# Mutating a minibinder against a YhcG N-terminal domain-containing protein

The target was a YhcG N-terminal domain-containing protein from Chitinophagaceae.

Target sequence: MNTTEVINIDKLVYSIQQTNQYFINQAQKQVNIALTLRNWLIGFYILEYEQNGEDRAVYGQRLYKEIAVKLKKSGVTSIRERHLYLCKDFYKTYPHMSLTTSVKSYLVDLQSVAFCGHCPQNQKVPNFKELRRAFRQLLISC

Starting binder: DEEMDMIKQMAYEMMAKNKKNLSTDMVEEHLDLFGIDPEDFLKFLEEKIKNGEDSPDVRMAKKKVKAYIKELAQ

Predicted starting complex, target first:
């Protein structure tokens, strides 16, 4: 017996609606994960600078305002002083953020760009301790 | 899924940590930090209460998030 389903406009609309909802949800998830990771790394960078920055004494209490000013000059207007404080608070609250498949993918990509000249071709997915060390080296090198 | 629930849980825990200073502006900043939709976050908090995680901190966060959503509707 031929089991070919009849295609009508209602089935078409339903399939489009379900497909749309699925991909909008996936896009939102990726945005959430990316922003979470970005802001965690910003917090890590700030903490590293406050502890090890060669010129850290120059800025003192003005550090976050000065970061925001310099970011604005470079075209980044959405990361303001209060956002930077929250990023630092976020990292300090979760310095051992769990490695998920999505987090590992982003961190591997960043590591490849930052360390491409010396990275092994078949590198293992690093743990959080290795990633923090790698990001410290990136921050120092810049 | 579990990654999204982890992200919402972290946003909640930071809000609870900063409860003394949790204005609607700070609710916005916390949700923006993670890209979380306010209505989805409210549902997350309501589900916590339904599942037995009914604490003063959860109820405070729910109240503040409802106020922020009401402010957005204006």

All structures and effects on binding described here were computed by a model, and none was measured.

Candidate 1. The starting design served as the reference. F34→G removed an aromatic side chain in binder helix 2 that had rested against target T36 and F90. The candidate ranked far worse. The model could not place it reliably on the target, which suggested that the ring had helped anchor the complex, although glycine can also destabilize a helix.

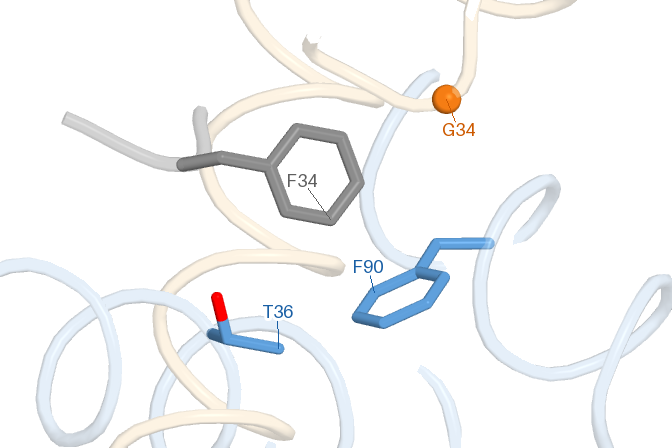
Binder F34→G, overlaid on the earlier design's pose near target T36 and F90, with the old side chain gray, the new residue orange and target residues blue. These views use one predicted model apiece and draw its polar contacts as dashes; the text follows the consensus of the predictions, so the two can differ.

Candidate 2. F34→L put a smaller, branched hydrophobic group in place of the same ring beside target T36 and F90. Predicted affinity was much lower. Again no dependable binding mode emerged, so hydrophobicity alone seemed insufficient here.

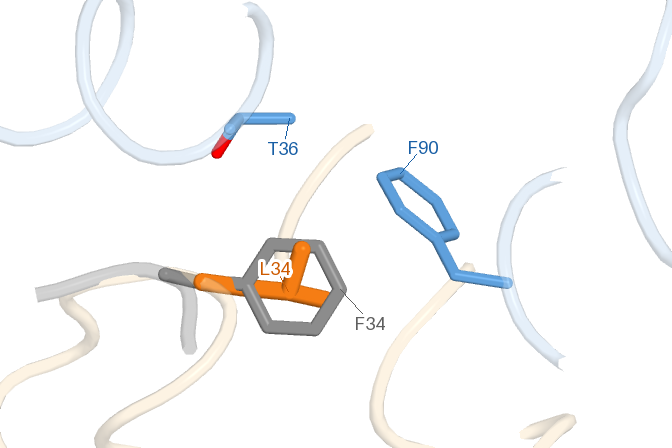
Binder F34→L with target T36 and F90.

Candidate 3. M10→R replaced a methionine in binder helix 1 that had packed against target F90 and Y94. This mutation was predicted to be deleterious. Arginine reached Y94 but not F90, and binder N18 lost its hydrogen bond to target D89, while new contacts formed along helix 2. The aromatic patch probably suited a flexible, nonpolar side chain better than a charged one.

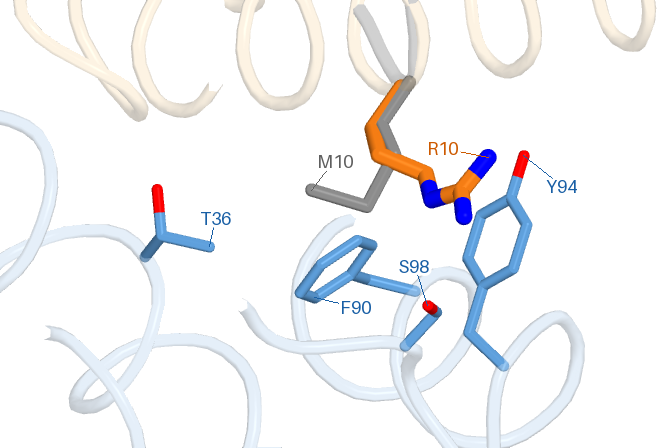
Binder M10→R with target T36, F90, Y94 and S98.

Candidate 4. E29→R reversed the charge of a helix 2 residue that had lain against target R82 and L86. The candidate outperformed the reference in silico and replaced it. Arginine kept both contacts, and binder D25 gained a salt bridge with R82. Because the mutation also brought like charges together, these contacts did not clearly explain the gain.

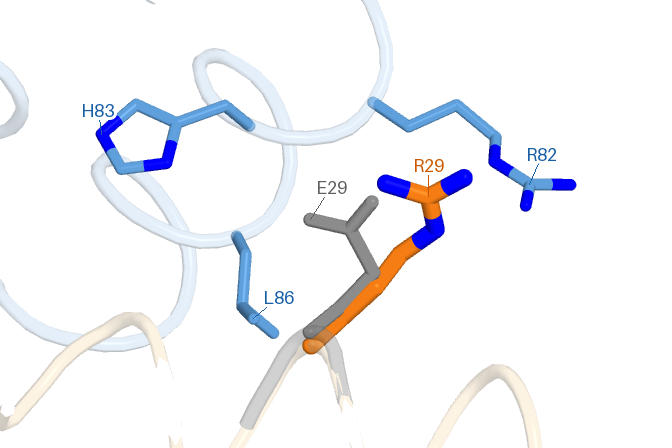
Binder E29→R with target R82, H83 and L86.

Candidate 5. E13→V and L33→A were made together. In helix 1, binder E13 had packed against and hydrogen-bonded to target Y94. In helix 2, L33 had touched target N39, L86 and F90, with a backbone hydrogen bond to N39. The pair was predicted to be neutral and was not retained. Valine still met Y94, while alanine kept the backbone bond but packed only against L86. Either both mutations mattered little or their effects cancelled.

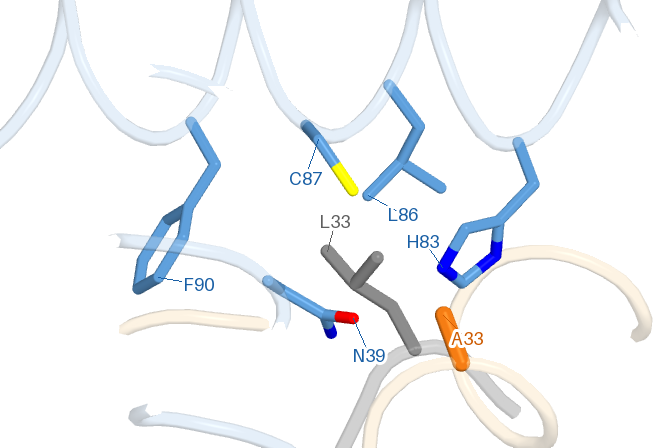
Binder L33→A with target N39, H83, L86, C87 and F90.

Candidate 6. E3→D shortened a helix 1 residue that had formed a salt bridge with target K29, and I36→L altered a binder loop residue that had only grazed target N32. By the model, this candidate was more likely to bind, and it became the reference. Aspartate left K29 to hydrogen-bond with the side chain and backbone of target T100, while leucine remained marginal to the interface. The new bonds offered a plausible explanation, but neither mutation was tested alone.

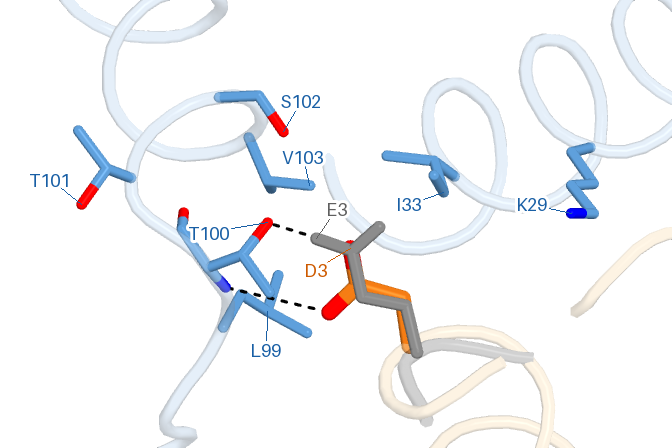
Binder E3→D with target K29, T100 and neighboring residues.

Candidate 7. D25→A removed the helix 2 carboxylate that had paired with target R82. Predicted affinity was essentially unchanged, and the reference stood. Alanine made no lasting target contact, although binder R29 now packed against R82. The salt bridge appeared dispensable, making it a doubtful explanation for candidate 4.

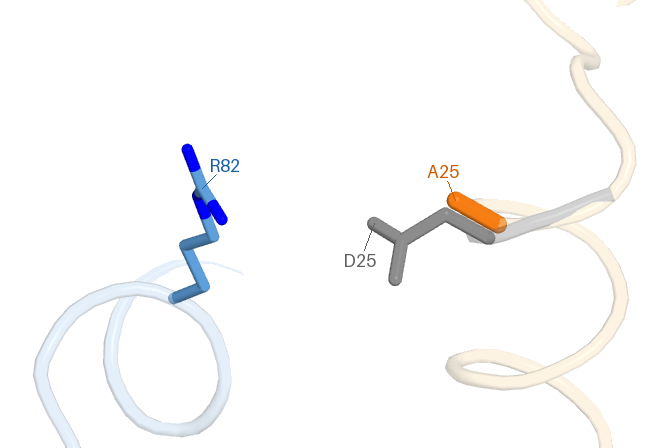
Binder D25→A with target R82.

Candidate 8. F34→E introduced an acid where the binder's ring had touched target T36 and F90 and its backbone had hydrogen-bonded to target N32. The candidate underperformed badly in silico. Glutamate preserved the backbone bond and added a hydrogen bond to T36, but both it and binder L33 lost contact with F90. The new bond probably could not repay the cost of placing a carboxylate against a largely nonpolar surface.

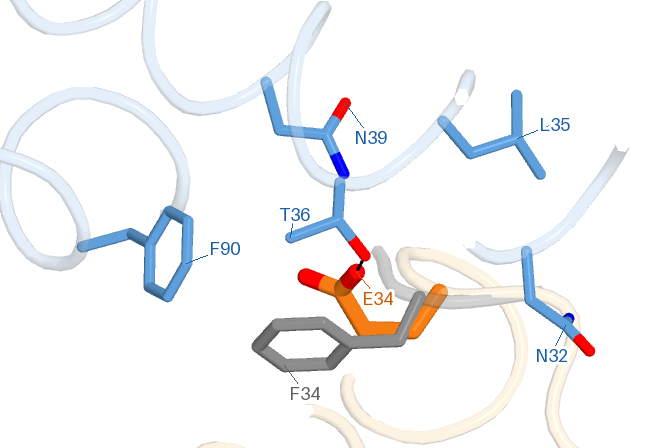
Binder F34→E with target N32, L35, T36, N39 and F90.

Candidate 9. L33→K replaced the binder leucine that had nestled among target N39, L86, C87 and F90. The mutation was predicted to be strongly deleterious. Lysine kept the backbone bond to N39 and the contact with L86, but left C87 and F90 for target H83 and a hydrogen bond to the backbone of S78. Since alanine had been tolerated in candidate 5, albeit with a second mutation, charge in this hydrophobic site was a likelier cause than lost packing alone.

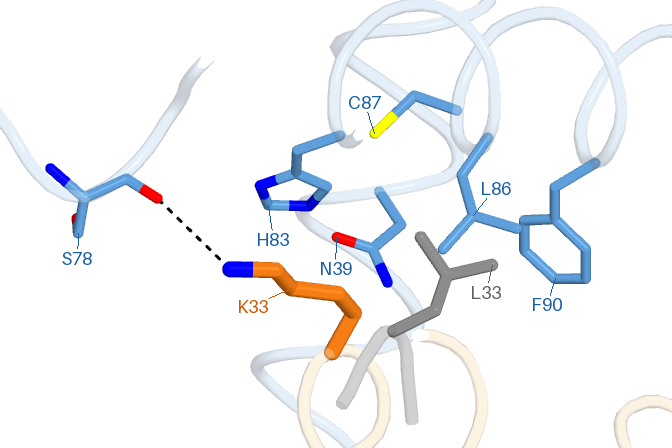
Binder L33→K with target N39, S78, H83, L86, C87 and F90.

Candidate 10. A61→V enlarged a residue in binder helix 4 that had made no persistent contact with the target. The candidate ranked level with the reference and was set aside. Valine also stayed clear of the target, and the few contacts gained elsewhere apparently mattered little.

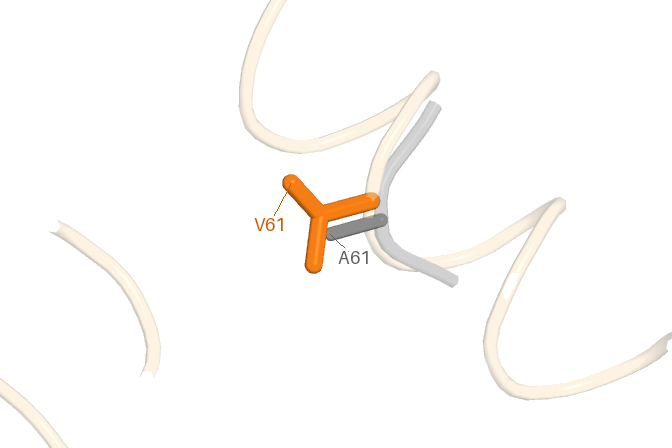
Binder A61→V, with no target residue near enough to be shown.

Candidate 11. I7→Y and E13→A both altered binder helix 1, where I7 had packed against target N32, I33 and T36, and E13 had hydrogen-bonded to target Y94. By the model, the candidate was far less likely to bind. Alanine touched Y94, and tyrosine retained I33 and T36, but binder residues 4, 7 and 34 all lost their interactions with N32. The bulky ring may have pushed the binder away there, although the two mutations were not separated.

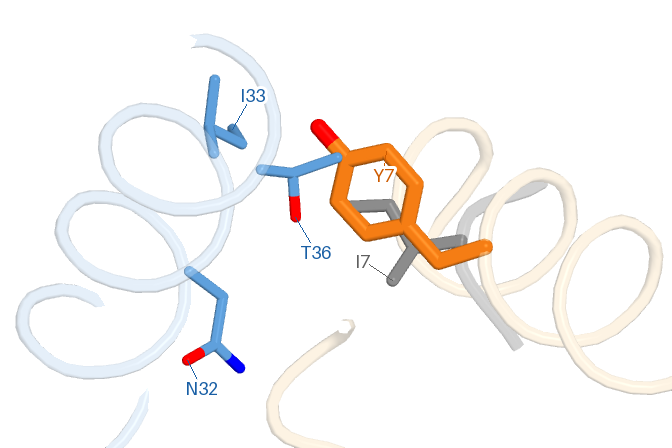
Binder I7→Y with target N32, I33 and T36.

Candidate 12. L36→A trimmed the binder loop residue that had brushed target N32. Predicted affinity was lower. Alanine was similarly peripheral, but binder I7 lost its packing against N32, and F34 its backbone bond to that residue. Leucine may therefore have acted indirectly, by holding neighboring binder residues in place.

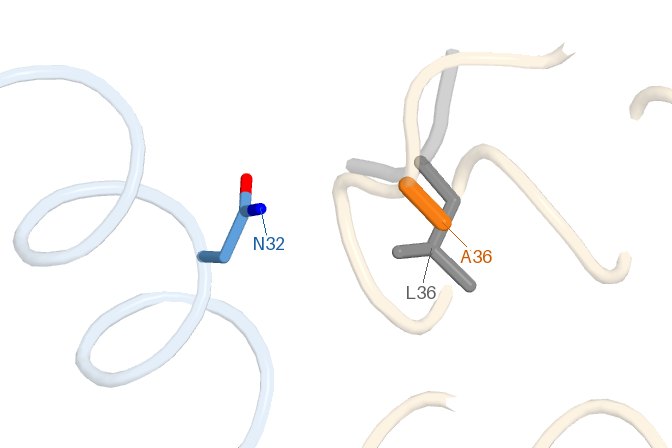
Binder L36→A with target N32.

Candidate 13. D25→E lengthened the binder's acidic partner for target R82. The change was predicted to be neutral and was not adopted. Glutamate maintained the salt bridge. Together with candidate 7, this suggested that neither the length nor the charge of this side chain was critical.

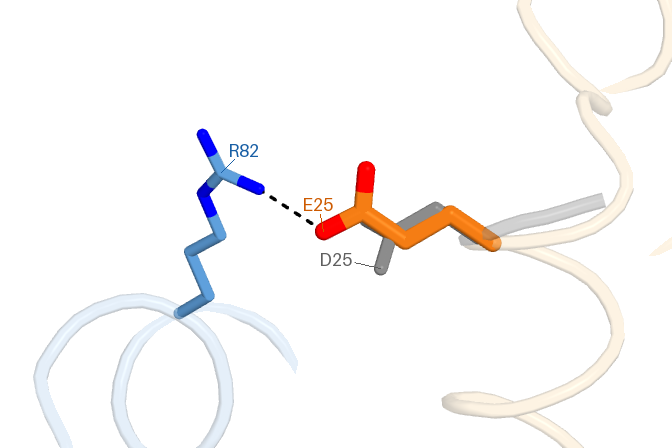
Binder D25→E with target R82.

Candidate 14. F34→R substituted a long, basic side chain for the binder ring that had contacted target T36 and F90. The candidate performed about as well as the reference in silico, and phenylalanine was kept. Arginine retained T36 and the backbone bond to target N32 but lost F90, while binder G35 gained a backbone hydrogen bond to target Q28. Contact with F90 was thus not essential at this position. Arginine's long stem and flat tip may have mimicked the ring in a way that glycine, leucine and glutamate could not.

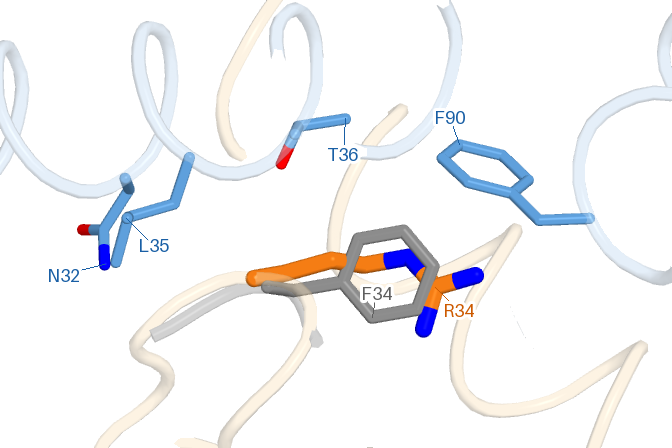
Binder F34→R with target N32, L35, T36 and F90.

Candidate 15. E13→M removed the binder carboxylate that had hydrogen-bonded to target Y94. The candidate ranked neither better nor worse, leaving the reference unchanged. Methionine packed against Y94, apparently an even exchange for the hydrogen bond.

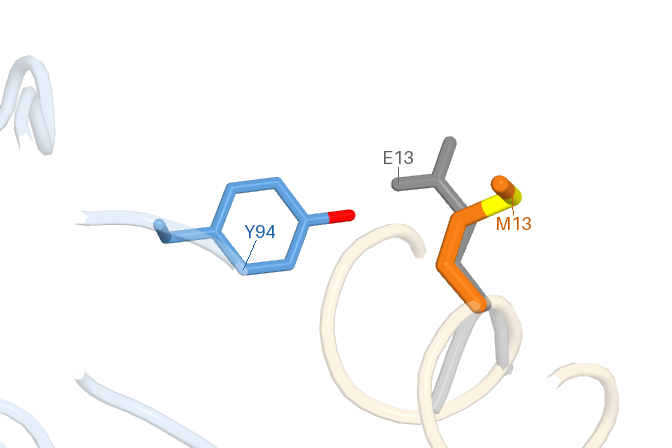
Binder E13→M with target Y94.

Candidate 16. E13→V, now made alone, put a short, branched side chain in place of the same hydrogen-bonding partner of target Y94. It was predicted to be beneficial and was retained. Valine packed against Y94, binder D3 gained a hydrogen bond to target S102, and binder R29 packed against target R82. Those last changes had also appeared in the neutral candidate 10, so the likelier cause was valine itself, perhaps fitting the ring more snugly than flexible methionine. In hindsight, L33→A may have masked this benefit in candidate 5, although the reference had differed.

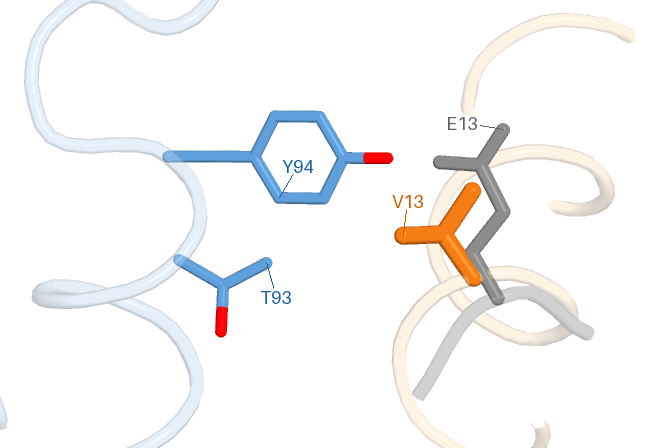
Binder E13→V with target T93 and Y94.

Candidate 16 was the best design overall. It carried E3→D, E13→V, E29→R and I36→L, ranked far better than the starting design, and had a confidently predicted interface.

Final binder: DEDMDMIKQMAYVMMAKNKKNLSTDMVERHLDLFGLDPEDFLKFLEEKIKNGEDSPDVRMAKKKVKAYIKELAQ

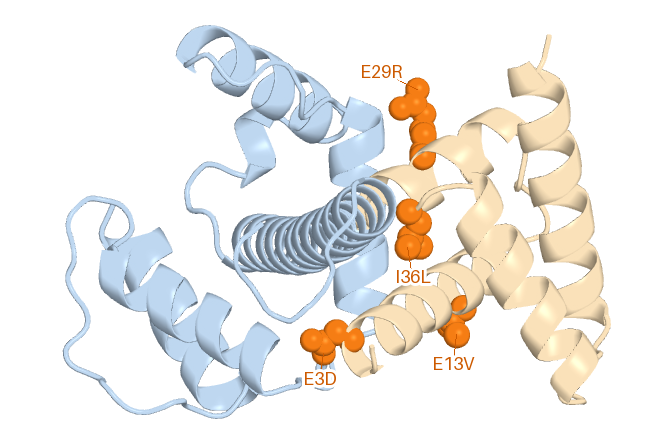
The final complex, with the target pale blue, the binder pale orange and the side chains that differ from the start shown as orange spheres.

For this target, the predictions favored a largely nonpolar interface formed by binder helices 1 and 2. Binder M10, L33 and F34 gathered around target F90, I7 lay against target N32, I33 and T36, and a compact valine at binder position 13 suited target Y94. Position 34 accepted phenylalanine or arginine, and loop position 36 preferred leucine to alanine. At the edges, the model favored arginine over glutamate at binder position 29 and, with the credit shared with I36→L, aspartate at position 3 beside target T100 and S102. Binder positions 25 and 61 tolerated the changes tried. The predictions argued against a positive charge at binder position 10 or 33, against glycine, leucine or glutamate at 34, and, less certainly, against a bulky ring at 7.